Minibinder design against a Haloarculaceae site-specific integrase

The target was a site-specific integrase from Haloarculaceae, or possibly one domain of it, and the binder was a 79-residue miniprotein.

Target sequence: MTESKPATPTARLGIYKQLDAVPESLRLGSYADRYDGTDIWSTWADQATATHTSQRYTTHVDRTARTWKQHMADRGRHHALARPLDIETWAETILDRCQPLSAYQIYFTKLEAFYEWLRYHPDHVHCYNPVLMAAAQHDAVATIWAAKIARREC

Starting binder: MSELVKRFLKKYGKKYLYLVKKNGEKMQLSPKEFVKKVKKDEKLKERVIEKMSILMYVEEGADIEETKEALRELFNPNN

Co-folded model of the target and the binder:
Amino acid sequence: MTESKPATPTARLGIYKQLDAVPESLRLGSYADRYDGTDIWSTWADQATATHTSQRYTTHVDRTARTWKQHMADRGRHHALARPLDIETWAETILDRCQPLSAYQIYFTKLEAFYEWLRYHPDHVHCYNPVLMAAAQHDAVATIWAAKIARREC
Amino acid sequence: MSELVKRFLKKYGKKYLYLVKKNGEKMQLSPKEFVKKVKKDEKLKERVIEKMSILMYVEEGADIEETKEALRELFNPNN
Repeated sequence: MTESKPATPTARLGIYKQLDAVPESLRLGSYADRYDGTDIWSTWADQATATHTSQRYTTHVDRTARTWKQHMADRGRHHALARPLDIETWAETILDRCQPLSAYQIYFTKLEAFYEWLRYHPDHVHCYNPVLMAAAQHDAVATIWAAKIARREC
Repeated sequence: MSELVKRFLKKYGKKYLYLVKKNGEKMQLSPKEFVKKVKKDEKLKERVIEKMSILMYVEEGADIEETKEALRELFNPNN
């Protein structure tokens, strides 16, 4: 479920175009203790799958959950507190096995939606979407994002 | 500020939707319905004011304290 938005990630980012522009007290890494041991993804996923009737969508949400949570656990960070670089390295592993459009349609639509839900949720600290930051700054995520908006090249 | 707040209420309602309030059903609240809901719940009001002020600052460059003041007036149960 994606809102109609300007095509480029930079246009969607507001004043915080990159992680370094975010004051440290607002960076997601500052909140490790608050999120430790929680399953935030399942809360989002329950809501997301309640509004979608497709078994394929639910399967993709579950697959994304497993791969994303494992990736972040291996990096020692909670799945709700990613840095843009965490998302870039994840994208690289996915692109070893998927075409960019499939990487977007299966995985990145869900991760983007998860972080946008967090960004607007009054109980969460998120004031930026790290997926959008990664799409603006990192090659693998940018490749996936370009496939989302791809047209015939001019 | 008033037009900015109205636009953001529409966007916030669509994004958050507060879907769990409708038996797990995802439902968009109108701006009036959202304001009415927030007016009745002081704990929710505090969280919403804090969150919206930060988002409006990040997305639009709006002054955080001015935004909070406008939102407190908007969500004032006596209005």

The site centered on a target helix end (E116 to Y120) and the following loop (H121 to C127), with I15, Y16, Q47 and T51 nearby. The binder faced it with helices 1 and 3. All structures and binding effects described here were computed, not measured.

Step 1. K51L, I54M, Y57G and V58A together came out far behind the starting design in the prediction, with no reliable pose. Binder K51 had hydrogen-bonded to the target backbone at R119, H121, H124 and H126, which leucine cannot do. Binder Y57 and V58 had lain against target I15 and Y16, so shrinking them may also have hurt.

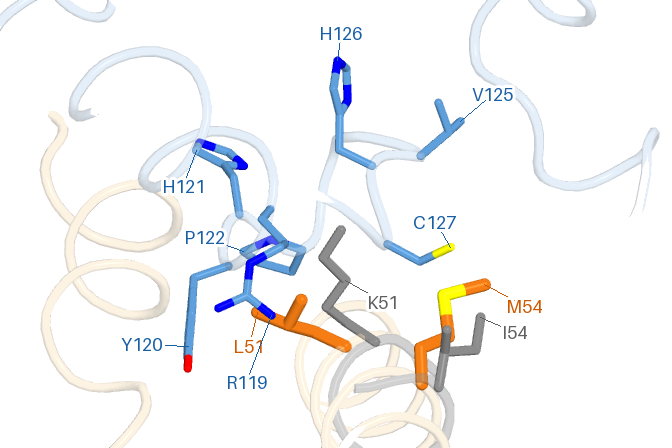
K51L and I54M overlaid on the earlier pose near target R119 to P122 and V125 to C127, with old side chains gray, new ones orange and target residues blue. The close-ups each come from a single predicted structure, whose polar contacts are dashed; only those that persist from model to model count as bonds in the text.

Step 2. K11S, Y16H, K26R and R47K were predicted to be neutral and were not kept. Binder S11 lost a hydrogen bond to target Y120, and binder positions 16 and 26 lost steady contact, suggesting that these helix 1 interactions contributed little. Binder K47 preserved the salt bridge to target D123.

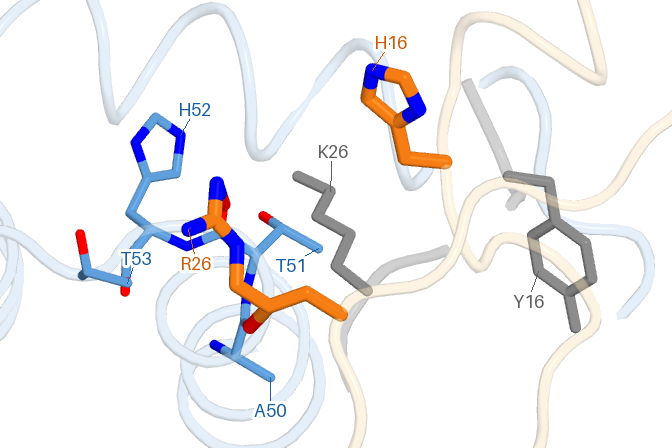
Y16H and K26R near target A50 to T53, with the old binder overlaid on the new pose.

Step 3. With Y12R, K15L, R47F and L55Y, the design ranked far worse and could not be placed confidently. The substitutions removed the charges behind two salt bridges, binder K15 to target E116 and binder R47 to target D123. They also replaced binder Y12 and L55, both resting on target Y120, so no single cause could be assigned.

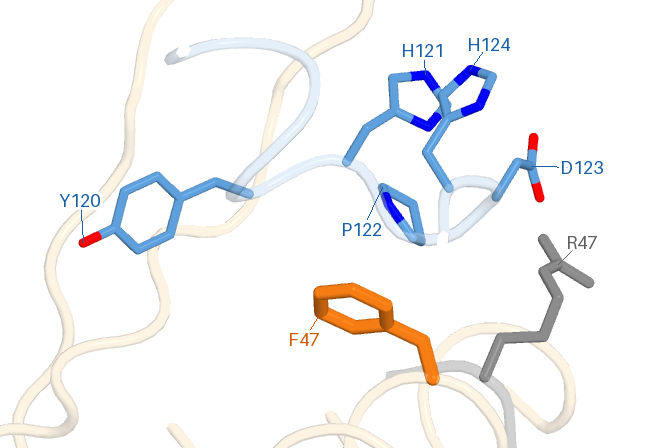
R47F beside target Y120 to H124.

Step 4. Y57D alone was computed to be unfavorable. The tyrosine had packed against target I15, whereas the aspartate only grazed target I15 and Y16. A short, charged side chain was probably a poor cover for this hydrophobic patch.

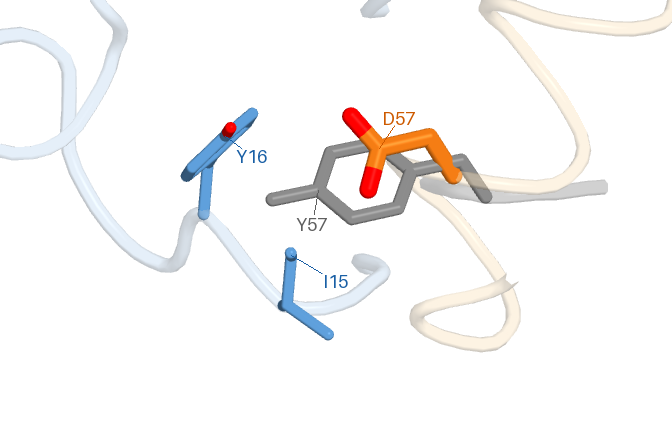
Y57D beside target I15 and Y16.

Step 5. N23Q, G24L, E25L and Y57F came out ahead in the prediction and became the running best. Binder F57 stayed on target I15, Q23 reached target P122, and neither new leucine made steady contact. The pose shifted: binder L19 and K22 replaced K11 and Y12 against target Y120, and binder K26 gained a backbone hydrogen bond with target W117. Replacing glycine may also have steadied helix 1, but no substitution was tested separately.

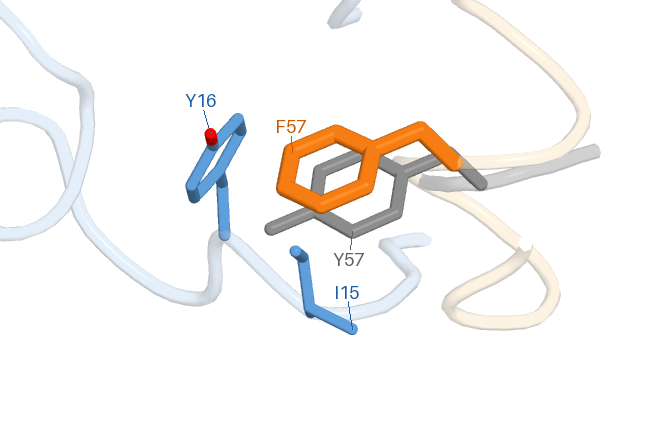
Y57F beside target I15 and Y16.

Step 6. K26R scored level with the running best and was dropped. Like lysine, the arginine lay against target W117, Y120 and H121. It traded the hydrogen bond with target W117 for bonds with Q47 and the E116 backbone, apparently an even exchange.

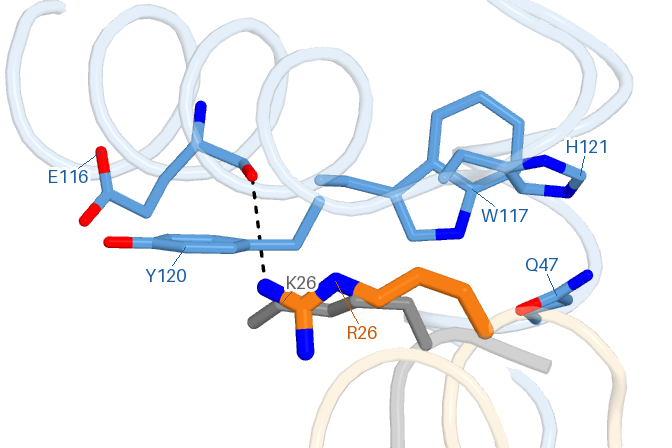
K26R among target Q47, E116, W117, Y120 and H121.

Step 7. The combination of Q23M, Q28M, K51N and F57R ranked far worse. Binder positions 23, 28 and 57 kept their packing partners. N51, however, bonded only to the target backbone at P122 and H124, where lysine had reached L118, R119, H124 and H126. The shorter, uncharged side chain was a plausible cause, though a charge against target I15 may have contributed.

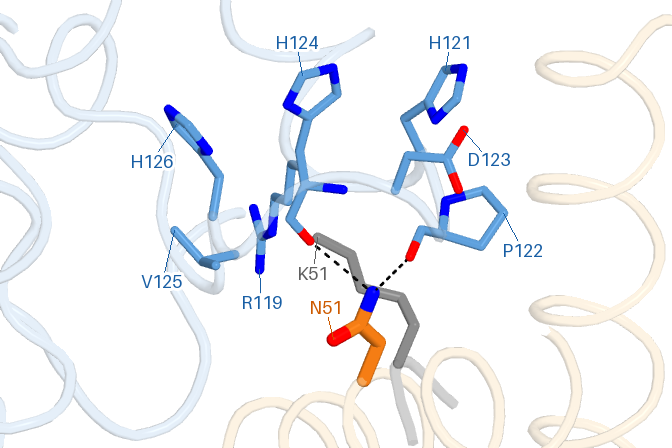
K51N beside target R119 and H121 to H126.

Step 8. L19M, V48I, K51L and V58A were predicted to be strongly deleterious, leaving no dependable pose. As in step 1, binder position 51 could no longer donate side-chain hydrogen bonds, and position 58 had less bulk for target Y16 and C127. The binder residues touching target Y120 and P122, L19 and V48, changed too, so the blame could not be divided.

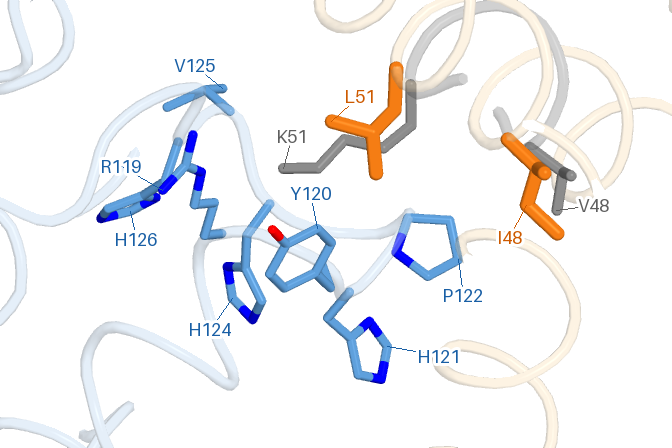
K51L and V48I overlaid on the earlier pose near target R119 to P122 and H124 to H126.

Step 9. L55V scored below the running best. Valine still touched target Y120, but binder I54 lost target C127, and binder K26 left target Y120 and switched its hydrogen bond from W117 to Q47. A short, beta-branched residue may have seated helix 3 less well.

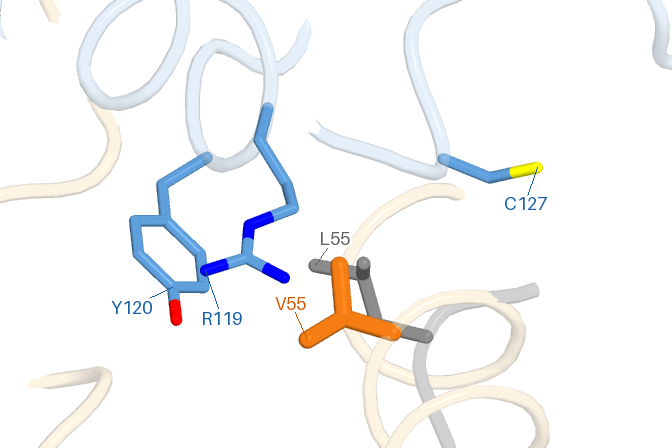
L55V near target R119, Y120 and C127.

Step 10. Together, I54L and L55R were computed to be favorable, and both were carried forward. Binder L54 kept the packing on target C127. Binder R55 gave up target Y120 to lie along R119, despite their like charges, and hydrogen-bonded to the C127 backbone. Binder Q23 also gained a bond to the target Y120 backbone. These bonds may have outweighed the repulsion and some lost packing.

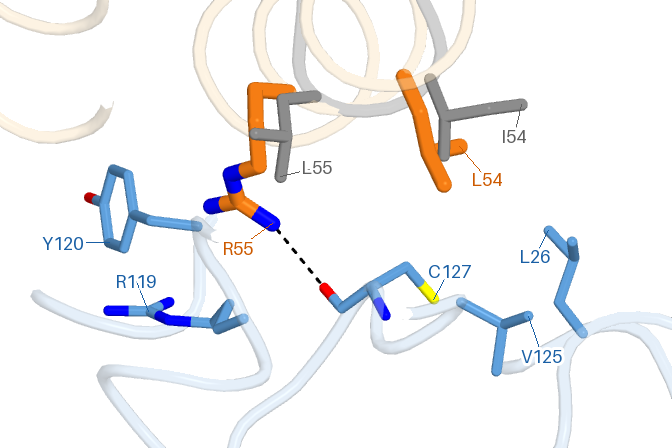
L55R and I54L near target L26, R119, Y120, V125 and C127.

Step 11. Q23R came out far behind in the prediction. The glutamine had bonded to the target Y120 backbone and rested on P122, while arginine barely reached H121 and P122. Binder K26 and Q28 also lost target contacts, suggesting that the larger, charged residue unseated this end of helix 1.

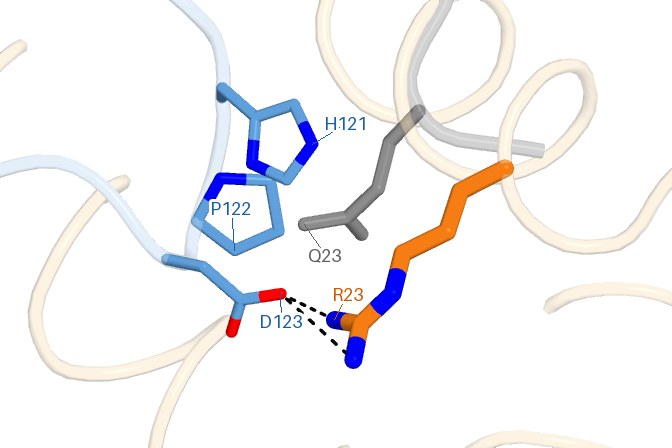
Q23R near target H121, P122 and D123, with the old binder overlaid on the new pose.

Step 12. V48I ranked worse. Both side chains packed against target P122, and the contacts did not explain the difference.

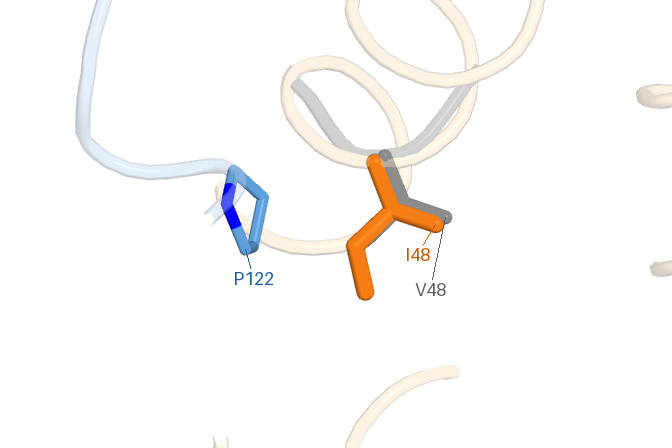
V48I beside target P122.

Step 13. The variant with L19Y, L44A, R47A and L54Q scored far below the running best and had no trustworthy pose. Alanine at binder position 47 could not form the salt bridge to target D123, and position 54 became polar where it had covered target C127. Either could have mattered, as could the larger residue 19 against target Y120.

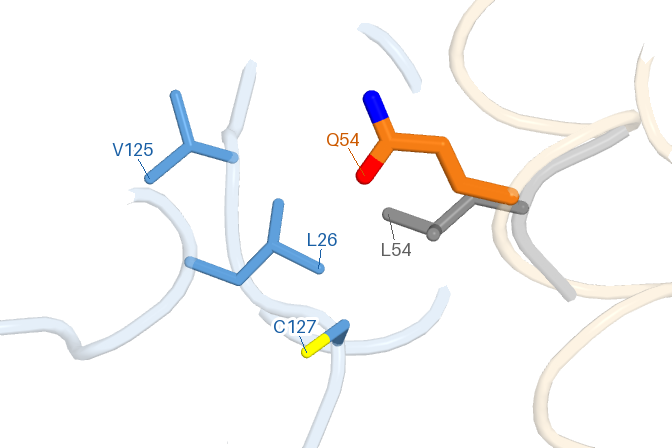
L54Q overlaid on the earlier pose near target L26, V125 and C127.

Step 14. L54F with R55K was computed to be highly unfavorable, and no confident pose emerged. Phenylalanine may have been too bulky beside target C127. Lysine kept the like charge near target R119 but may not have reproduced arginine's bond to the C127 backbone.

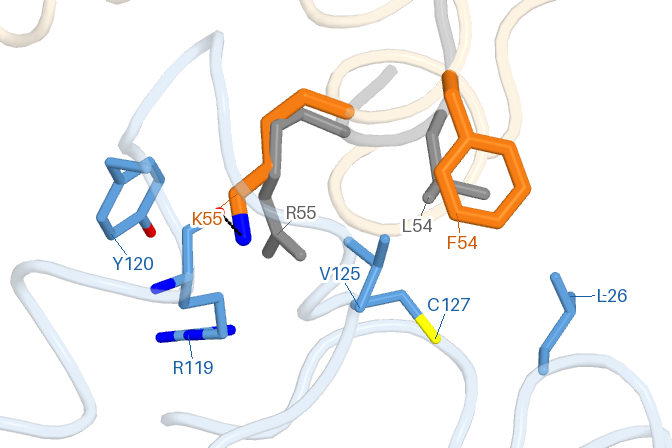
R55K and L54F near target L26, R119, Y120, V125 and C127.

Step 15. V20M was predicted to be beneficial and joined the running best. Neither residue touched the target steadily, so the contacts offered no explanation. Methionine favors helices more than valine does and may have stabilized the binder itself.

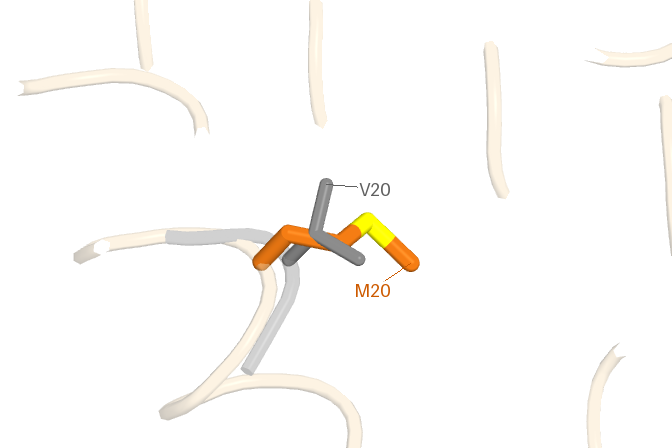
V20M, with no target residue close enough to be drawn.

Step 16. M27R ranked far worse. Methionine had packed on target P122, which arginine only brushed. Binder K26 and R55 lost their hydrogen bonds with target W117 and C127, and binder Q28 left target Q47. The proline ring apparently suited a nonpolar neighbor better at this position.

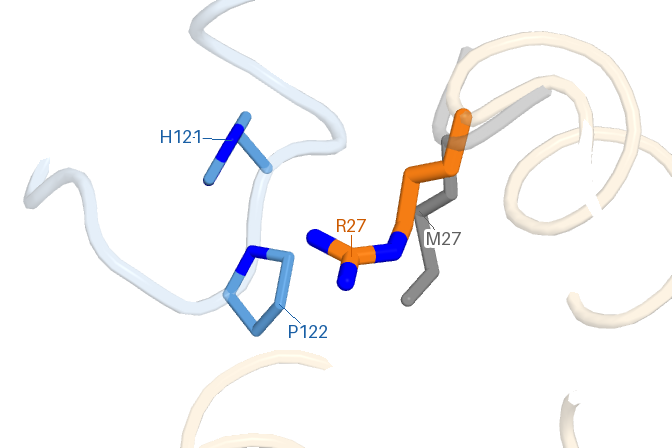
M27R beside target H121 and P122.

Step 17. Q23W, K51I, R55W and F57Y came out far behind in the prediction, without a reliable pose. Binder Q23, K51 and R55 had all hydrogen-bonded to the target backbone, and their bulky hydrophobic replacements probably could not do the same. Tyrosine at binder position 57 had been accommodated in the starting design, making it a less likely cause.

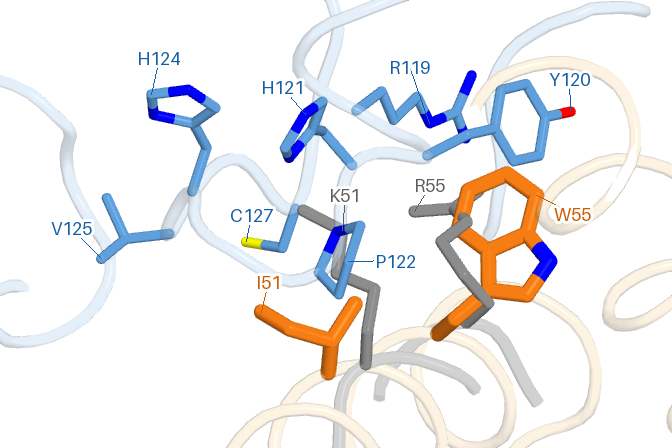
K51I and R55W near target R119 to P122, H124, V125 and C127.

The overall best was the design from step 15, carrying V20M, N23Q, G24L, E25L, I54L, L55R and Y57F. It ranked far better than the start, with a confidently predicted interface.

Final binder: MSELVKRFLKKYGKKYLYLMKKQLLKMQLSPKEFVKKVKKDEKLKERVIEKMSLRMFVEEGADIEETKEALRELFNPNN

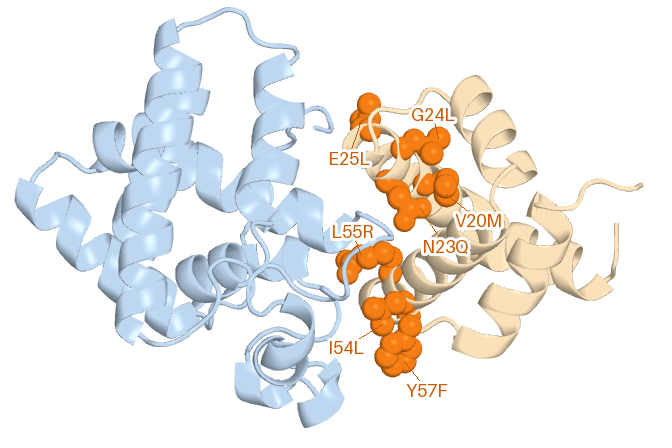
The final complex, with the target pale blue, the binder pale orange and side chains that differ from the start as orange spheres.

The predictions favored a binder that offered hydrogen bonds to the target's exposed backbone from L118 to C127. Binder K51 was central, with Q23 and R55 on either side. Every variant lacking K51 ranked far worse, although each carried other substitutions. A positive residue at binder position 47 paired with target D123, and lysine appeared to serve as well as arginine in the starting design.

Around these polar contacts, the predictions favored fitted nonpolar packing: binder M27 and V48 on target P122, L19 on Y120, L54 on C127, and an aromatic residue at 57 with V58 over target I15 and Y16. Binder position 26 accepted either long basic side chain against target W117 and Y120. The single substitutions to avoid, by prediction, were arginine at binder positions 23 or 27, aspartate at 57, valine at 55 and isoleucine at 48.